A minibinder against a calcineurin-like phosphoesterase domain

A histidine on an exposed helix lay at the middle of this site, flanked by acidic side chains and bordered by loops. It belongs to a calcineurin-like phosphoesterase domain-containing protein from Rhizobiaceae. All structures here were predicted, and every effect on binding was inferred from their computed scores, with nothing measured.

Target sequence: MAFVSHYFTADTHFQHPMMLKSRPFSSTDEMDRHVIDAWNSVVKDQDIVWHLGDFAAGDDKRTAQIFAQLKGRKRLILGNHDLDHSGGVRKGIAALAWDQPPTHYAEVKQDRERVILHHYAMRTWSASVHGSWHLYGHSHGRLPPYGRSRDCGVDCSDLGYAPATFQALTASMRDAEVVA

Starting binder, 93 residues: MSERQVIMSIYINKKGEIHVKGNKNNIKILKKLLSEEDLKEILSLIDKQIKKLKKLRKEGKEKEKEEIIEKRGNKKVTIYSSKSFLFIYIEEE

This is the structural model for those sequences.
Amino acid sequence: MAFVSHYFTADTHFQHPMMLKSRPFSSTDEMDRHVIDAWNSVVKDQDIVWHLGDFAAGDDKRTAQIFAQLKGRKRLILGNHDLDHSGGVRKGIAALAWDQPPTHYAEVKQDRERVILHHYAMRTWSASVHGSWHLYGHSHGRLPPYGRSRDCGVDCSDLGYAPATFQALTASMRDAEVVA
Amino acid sequence: MSERQVIMSIYINKKGEIHVKGNKNNIKILKKLLSEEDLKEILSLIDKQIKKLKKLRKEGKEKEKEEIIEKRGNKKVTIYSSKSFLFIYIEEE
Repeated sequence: MAFVSHYFTADTHFQHPMMLKSRPFSSTDEMDRHVIDAWNSVVKDQDIVWHLGDFAAGDDKRTAQIFAQLKGRKRLILGNHDLDHSGGVRKGIAALAWDQPPTHYAEVKQDRERVILHHYAMRTWSASVHGSWHLYGHSHGRLPPYGRSRDCGVDCSDLGYAPATFQALTASMRDAEVVA
Repeated sequence: MSERQVIMSIYINKKGEIHVKGNKNNIKILKKLLSEEDLKEILSLIDKQIKKLKKLRKEGKEKEKEEIIEKRGNKKVTIYSSKSFLFIYIEEE
């Protein structure tokens, strides 16, 4: 019997050549392969992956090919690079087989704790004064944790380009102060 | 825990340079999950696999995929390699 795990990630930016300035890869093809392999090393077909935004740039056909290689049921929290000029979901992103319609915000339960999902780091979040958690992306590992909130994107120094469970993300944060 | 966690992500470029993503917190987690003797053995296997992959890449003989699975009590450590990439992940059975 396969247990369904929830994983969190962000800022994969598949195909995006600007990411080569801060990531060690020699080409976007090598970058994409590495991030796909990292994802598939932990995620199983039955698992749920919350992607907290900025999935891919570049060619829509290649984006679909990358998406098809990623294991798991994928759920998207929209980042700025997932949107077109009008604020709608880019056609190439909207066309992907997301496990549920992409949304800007979600609240989920992990280990009986409330977790607030948004692409951007929030200064305060729903039930933060009661010890709820916040996971985000966008900052590419540049923002230090703040209270019970952290970046979960692939660029974080402790994540190895791979999605992580709530337990893995918060293991070093159990003493984090509850903030307003 | 039946959930997997990547401890190290290693990329070997065309020049043979080694790029590691993983930090002190990951090592601290690993030390809590494994005895000192088991950790030493796992690190030795990782080093051996890095050297193997580096040599194969220089010779143009990169393999598509290889898994080395090491069980230590109720822990399973996997050293996964594919061409120029190596991932180390751990899970409880």

The binder laid its sheet across the target helix bearing that histidine, His34, and reached the loops around target Pro24 and Gly160. Each design was made from, and compared with, the best one so far, called the parent.

Tyr11Phe, in the binder's first strand, was predicted to be severely damaging. The tyrosine had rested against target Pro24, Phe25 and Glu30 and hydrogen-bonded to Glu30. Only the hydroxyl was removed, yet no reliable complex emerged, suggesting that this bond helped fix the binder in place.

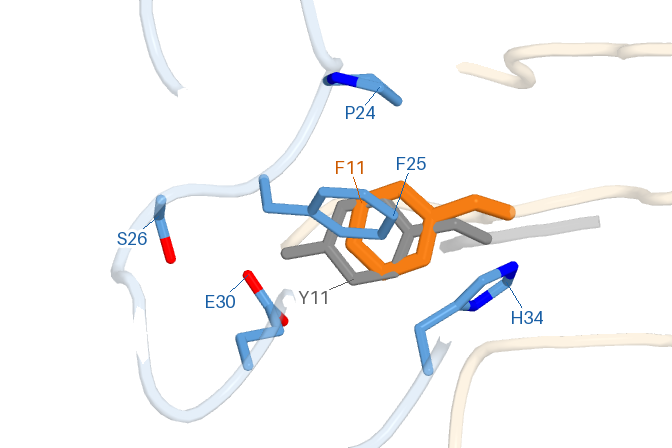
Tyr11Phe near target Pro24, Phe25 and Glu30, with the old side chain gray, the new one orange and target residues blue. Only one of the repeated predictions is pictured each time, with dashes for its possible hydrogen bonds; the text follows the consensus of the predictions, so the two can differ.

Arg4Gln with Ser9Asn, in the same strand, underperformed badly in silico. Arg4 had touched target Val42 and hydrogen-bonded to Tyr7 and the Ser41 backbone, while Ser9 bridged target His34 and the Gly160 backbone. The pose became uncertain, and this design alone could not apportion the blame.

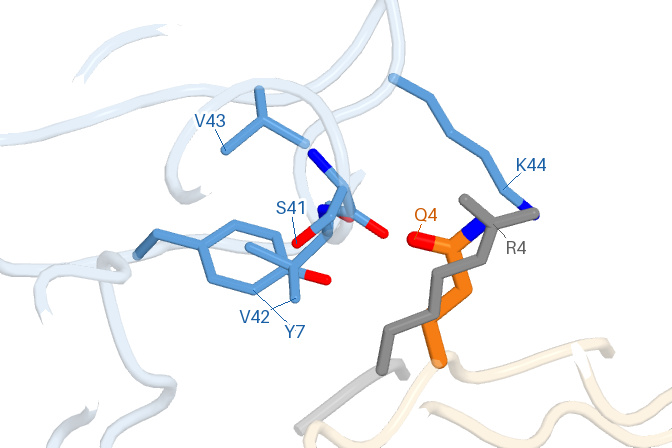
Arg4Gln beside target Tyr7, Ser41, Val42 and Lys44.

The pair Arg57Leu and Phe87Tyr was far inferior by the score, with no dependable docking. Arg57, on the binder's second helix, had formed a salt bridge with target Glu30, which leucine cannot do. Phe87, on the fifth strand, had covered target His34, Asp37 and Ala38, where an added hydroxyl may have been hard to accommodate.

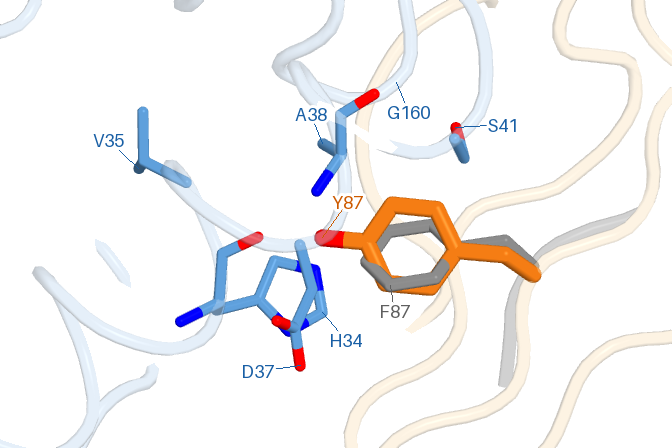
Phe87Tyr, overlaid on the parent's pose, with target His34, Asp37 and Ala38.

Combining Gln5Ile and Val6Trp was predicted to be very harmful. These first-strand residues had leaned on target Ala168 and Ala162, respectively. Tryptophan may have been too large for valine's place, but the model was too uncertain to show a clash or to clear the isoleucine.

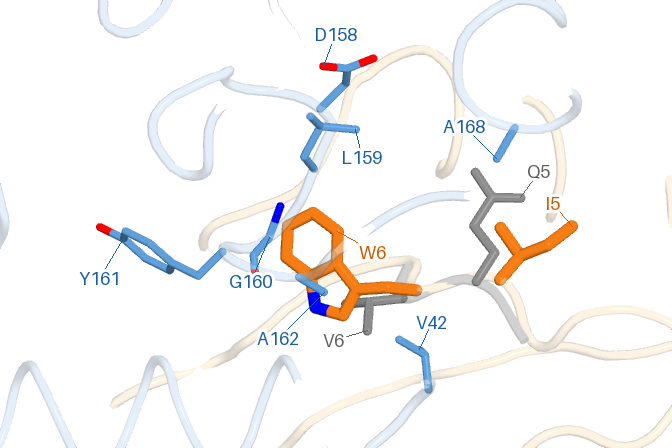
Val6Trp and Gln5Ile, overlaid on the parent's pose, with target Ala162 and Ala168.

Arg57Leu alone underperformed in silico. Without the charge that paired with target Glu30, the binder again had no trustworthy placement. The loss was smaller than with Phe87Tyr included, implying that the tyrosine had done damage of its own.

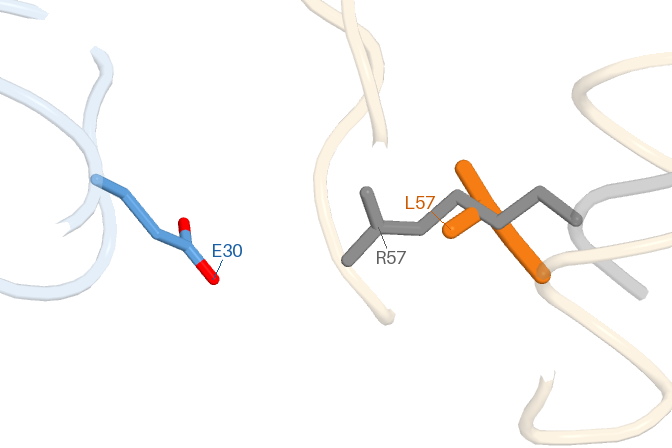
Arg57Leu opposite target Glu30.

Together, Tyr11Ser, Tyr80Phe and Phe85Asp were predicted to be highly damaging, and the pose was unresolved. Serine gave up the ring that had met target Pro24 and Phe25. Aspartate replaced a fifth-strand ring lying on target Arg33 and His34, putting negative charge near an already acidic helix. Binder Tyr80, on the fourth strand, had only grazed target Asp37, though no substitution could be singled out.

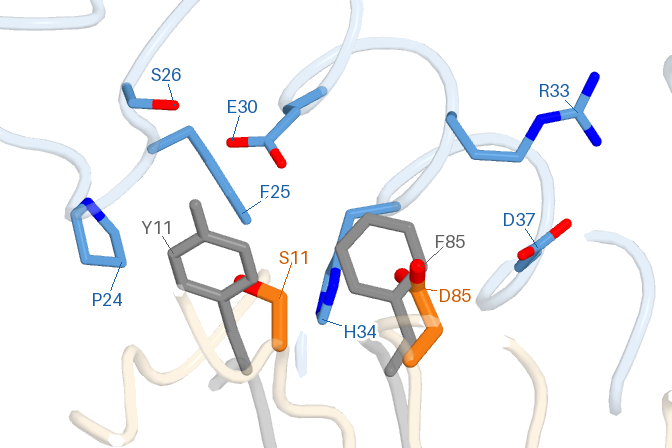
Phe85Asp and Tyr11Ser, overlaid on the parent's pose, with target Pro24, Phe25, Glu30, Arg33 and His34.

A design carrying Met1Tyr, Ser9Leu and Phe87Tyr was markedly inferior by the score. Binder Met1 had no persistent contact, so suspicion fell on the others: leucine could not reproduce serine's hydrogen bonds to target His34 and Gly160, and Tyr87 was already suspect. No credible complex was available to check this.

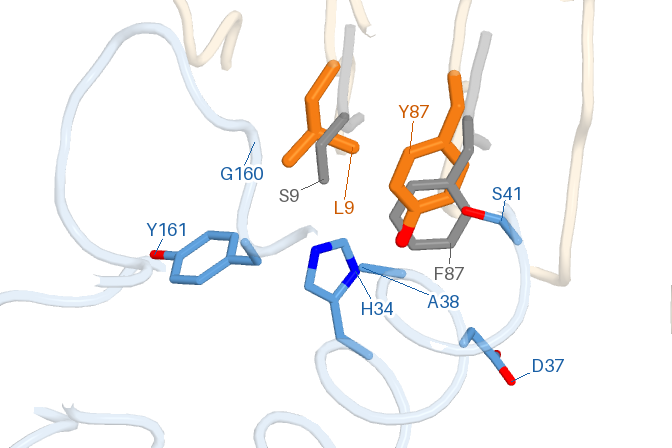
Phe87Tyr and Ser9Leu among target His34, Asp37, Ala38 and Gly160.

On its own, Ser9Asn was predicted to be very harmful and left the docking uncertain. It was therefore enough to account for the earlier loss alongside Arg4Gln. Asparagine is polar but larger than serine, so the gap between target His34 and Gly160 probably required small size as well as hydrogen bonding.

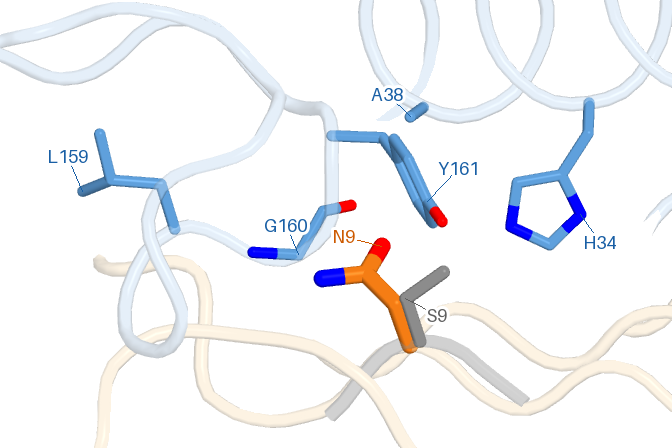
Ser9Asn, overlaid on the parent's pose, between target His34 and Gly160.

Arg57Lys was inferior by the score. It kept the positive charge, yet gave no convincing pose. Since leucine had also lost ground, I inferred that target Glu30 was best served by arginine's longer reach and broad guanidinium group.

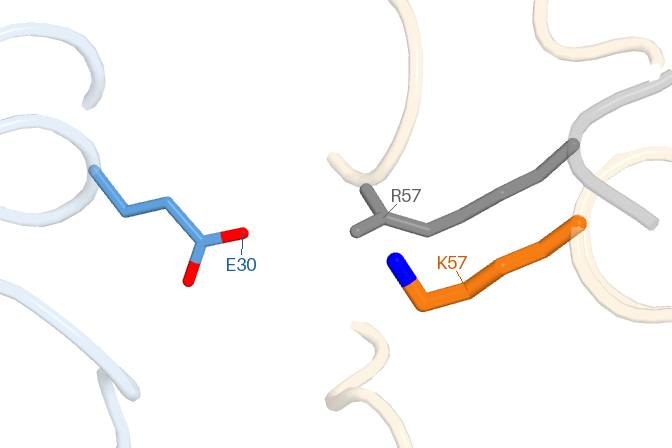
Arg57Lys facing target Glu30.

His19Met with Ser82Ala fell far behind the parent in silico. His19, on the second strand, had sat against target Pro24, whereas Ser82, on the fourth, only brushed target Asp37. A flat ring may suit proline better than a flexible chain does, but the unsettled model could not separate the substitutions.

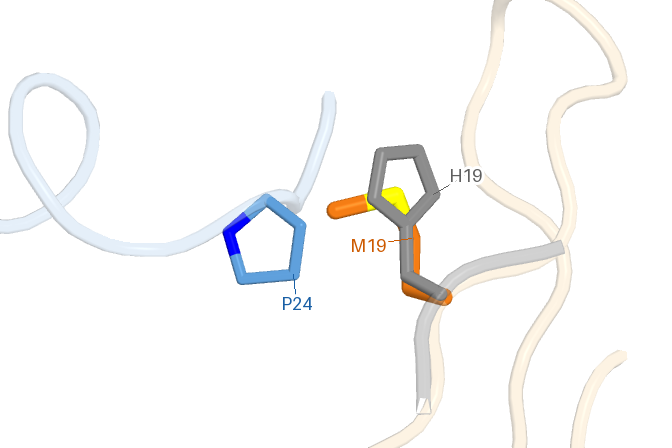
His19Met, overlaid on the parent's pose, beside target Pro24.

Tyr89Asn, in the fifth strand, was predicted to be advantageous. Tyrosine had simply lain against target Ser41, whereas asparagine hydrogen-bonded to both its side chain and its backbone. A short amide seemed a better match for this polar end of the helix. Binder Lys83 also came to rest on target Arg33. This design became the parent.

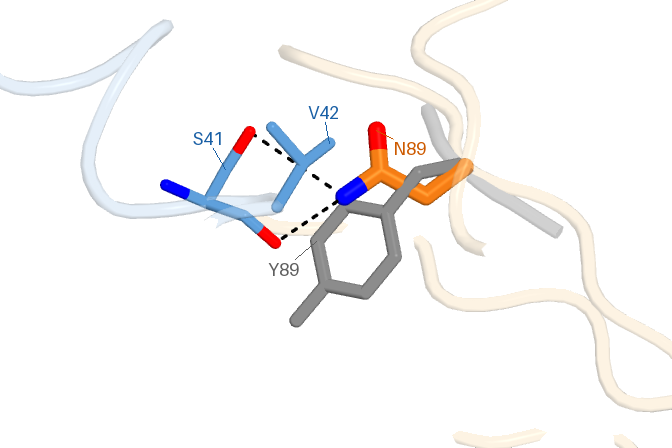
Tyr89Asn next to target Ser41 and Val42.

With Glu3Tyr, Arg4Lys and Glu93Ile, the binder outperformed its parent in silico. Glu3, in the first strand, had by now only skimmed target Thr165 and Gln167, while tyrosine settled against Gln167 and Ala168. Lys4 stayed on target Val42, still close to the like-charged Lys44, and restored a hydrogen bond to the Ser41 backbone that Arg4 no longer made in the parent. Ile93 had no lasting contact, and binder Met1 left target Phe3. Credit could not be divided, and all three were carried forward.

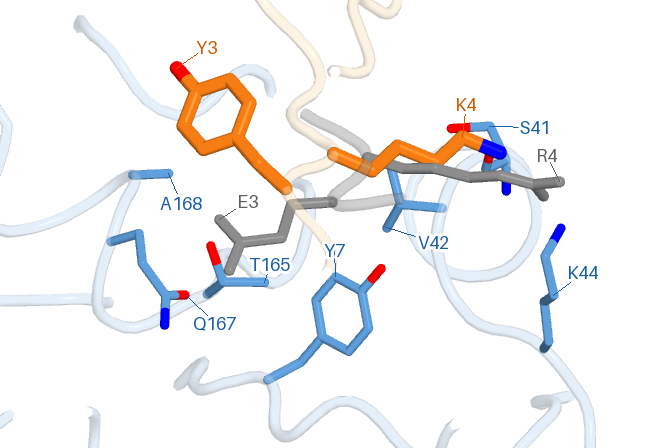
Arg4Lys and Glu3Tyr with target Ser41, Val42, Lys44, Gln167 and Ala168.

Lys24Glu and Phe87Ile together were far superior by the score. Position 24, in the binder's first helix, made no regular target contact either way, and Ile87 covered target His34, Asp37 and Ala38 just as phenylalanine had. Elsewhere, binder Tyr80 gained packing and a hydrogen bond with target Asp37, and binder Lys21 closed onto target Asp155, although binder Tyr3 left target Gln167. The smaller isoleucine may have let the sheet settle, but a contribution from Glu24 could not be excluded. Both entered the new parent.

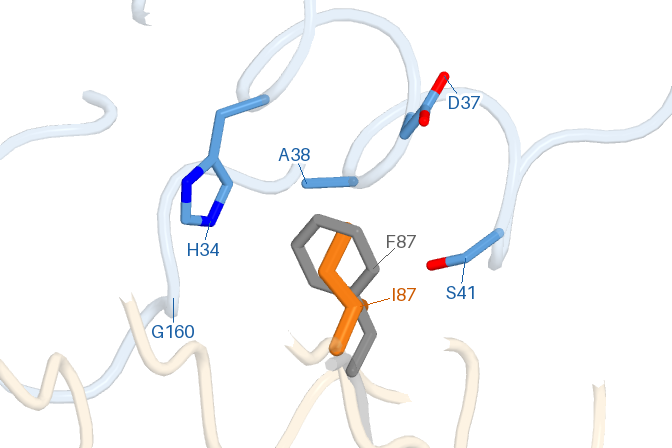
Phe87Ile against target His34, Asp37 and Ala38.

Gly22Gln plus Asn25Gln was predicted to be strongly damaging. Loop residue 22 kept its main-chain hydrogen bond with target Ser157, and Gln25, in the first helix, made fuller contact with target Ser172. Farther away, however, binder Lys4 lost target Ser41 and Val42, and binder Val6 lost target Gly160. Added bulk, or the loss of glycine's flexibility, may have shifted the binder.

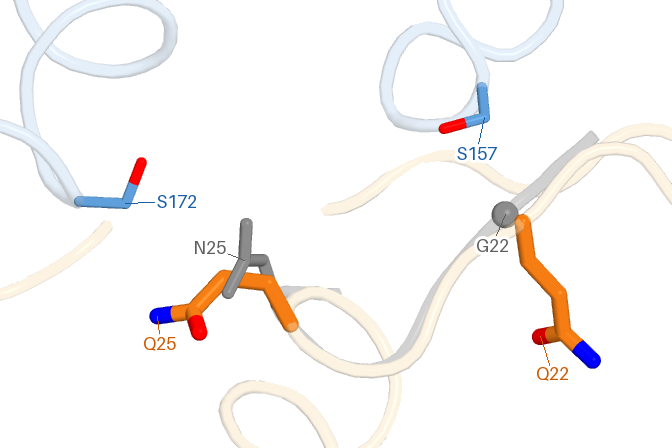
Gly22Gln and Asn25Gln near target Ser157 and Ser172.

Ile10Lys with Ile87Leu underperformed heavily in silico, without a secure pose. Ile10, in the first strand, had scarcely reached target His34, so a charge there might have disturbed the binder's own fold. Leucine might also have fitted target His34, Asp37 and Ala38 less well than isoleucine. Neither was tested alone.

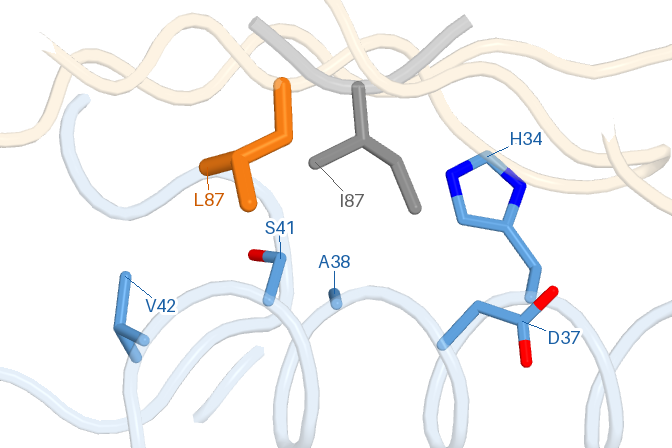
Ile87Leu, overlaid on the parent's pose, with target His34, Asp37 and Ala38.

The combination of Arg57Met, Lys83Arg and Leu86Tyr was much inferior by the score. Methionine lost the salt bridge to target Glu30, consistent with the other replacements of Arg57. In the loop, Arg83 brought its charge near target Arg33, where lysine had packed. Tyr86, in the fifth strand, remained marginal to target His34, and binder Ile87 lost that histidine. A new hydrogen bond from binder Tyr11 to target Ser26 evidently did not compensate.

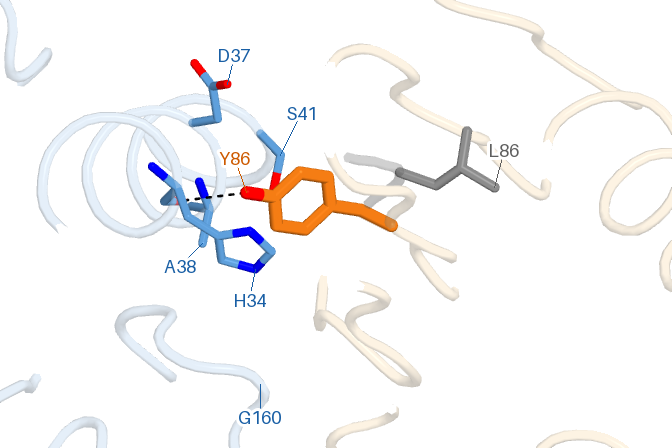
Leu86Tyr, with the parent laid onto the new pose, near target His34, Asp37 and Ala38.

Gln5Val and Asn89Thr were predicted to be tolerated together, with essentially no change. Valine kept the contact with target Ala168. Threonine gave up the hydrogen bond to the target Ser41 backbone, while binder Tyr3 gained target Thr165 and Gln167. These effects may have cancelled, and the parent was retained.

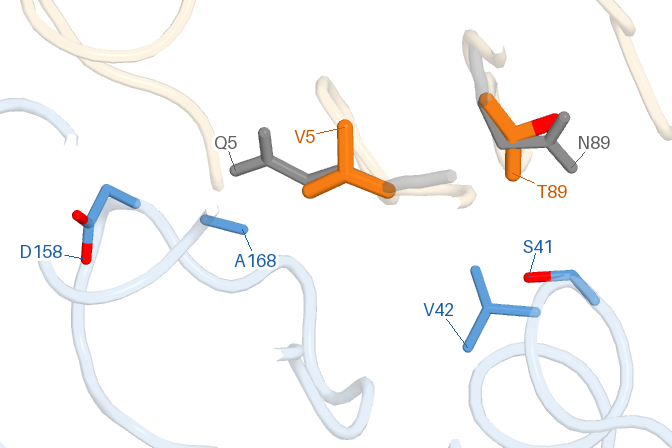
Gln5Val and Asn89Thr with target Ser41, Val42 and Ala168.

Lys4Met was predicted to be harmful. Methionine still lay on target Val42 but could not hydrogen-bond to the Ser41 backbone, suggesting that lysine's amino group was worth keeping despite the nearby target Lys44. Binder Ile87 also slipped off target His34, while binder Tyr3 regained target Gln167.

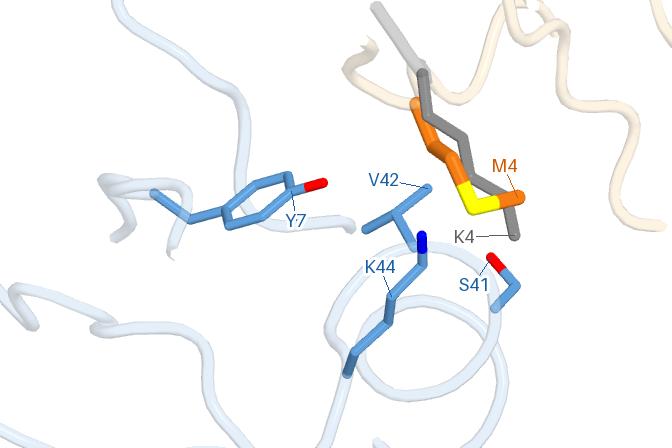
Lys4Met beside target Ser41, Val42 and Lys44.

The best design overall thus carried Glu3Tyr, Arg4Lys, Lys24Glu, Phe87Ile, Tyr89Asn and Glu93Ile. It was far superior to the start by the score, and its interface was predicted with confidence.

Final binder: MSYKQVIMSIYINKKGEIHVKGNENNIKILKKLLSEEDLKEILSLIDKQIKKLKKLRKEGKEKEKEEIIEKRGNKKVTIYSSKSFLIINIEEI

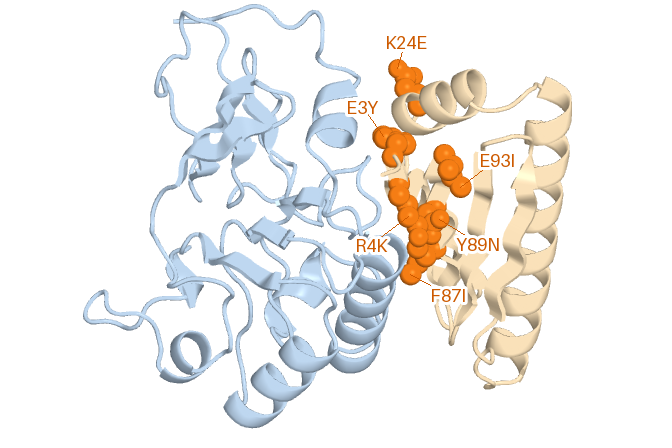
The final complex, with the target pale blue, the binder pale orange and side chains that differ from the start as orange spheres.

For this target, the predictions favored a binder with precisely placed polar groups: tyrosine at 11 and arginine at 57 for target Glu30, a small serine at 9 between target His34 and Gly160, and lysine at 4 for the target Ser41 backbone. Asparagine at 89 also suited Ser41, though threonine passed in company with Val5. The best model covered the target helix with binder Tyr80, Phe85 and Ile87, and held target Asp155, Ser157 and Asp158 through binder Lys21, Gly22, Asn23 and Asn26.

The predictions argued most directly against removing the hydroxyl at binder position 11, enlarging Ser9, replacing Arg57 even with lysine, or making position 4 nonpolar. On weaker evidence from combined substitutions, they also disfavored bulk at 6 and 22, losing the rings at 19 and 85, and tyrosine or leucine at 87.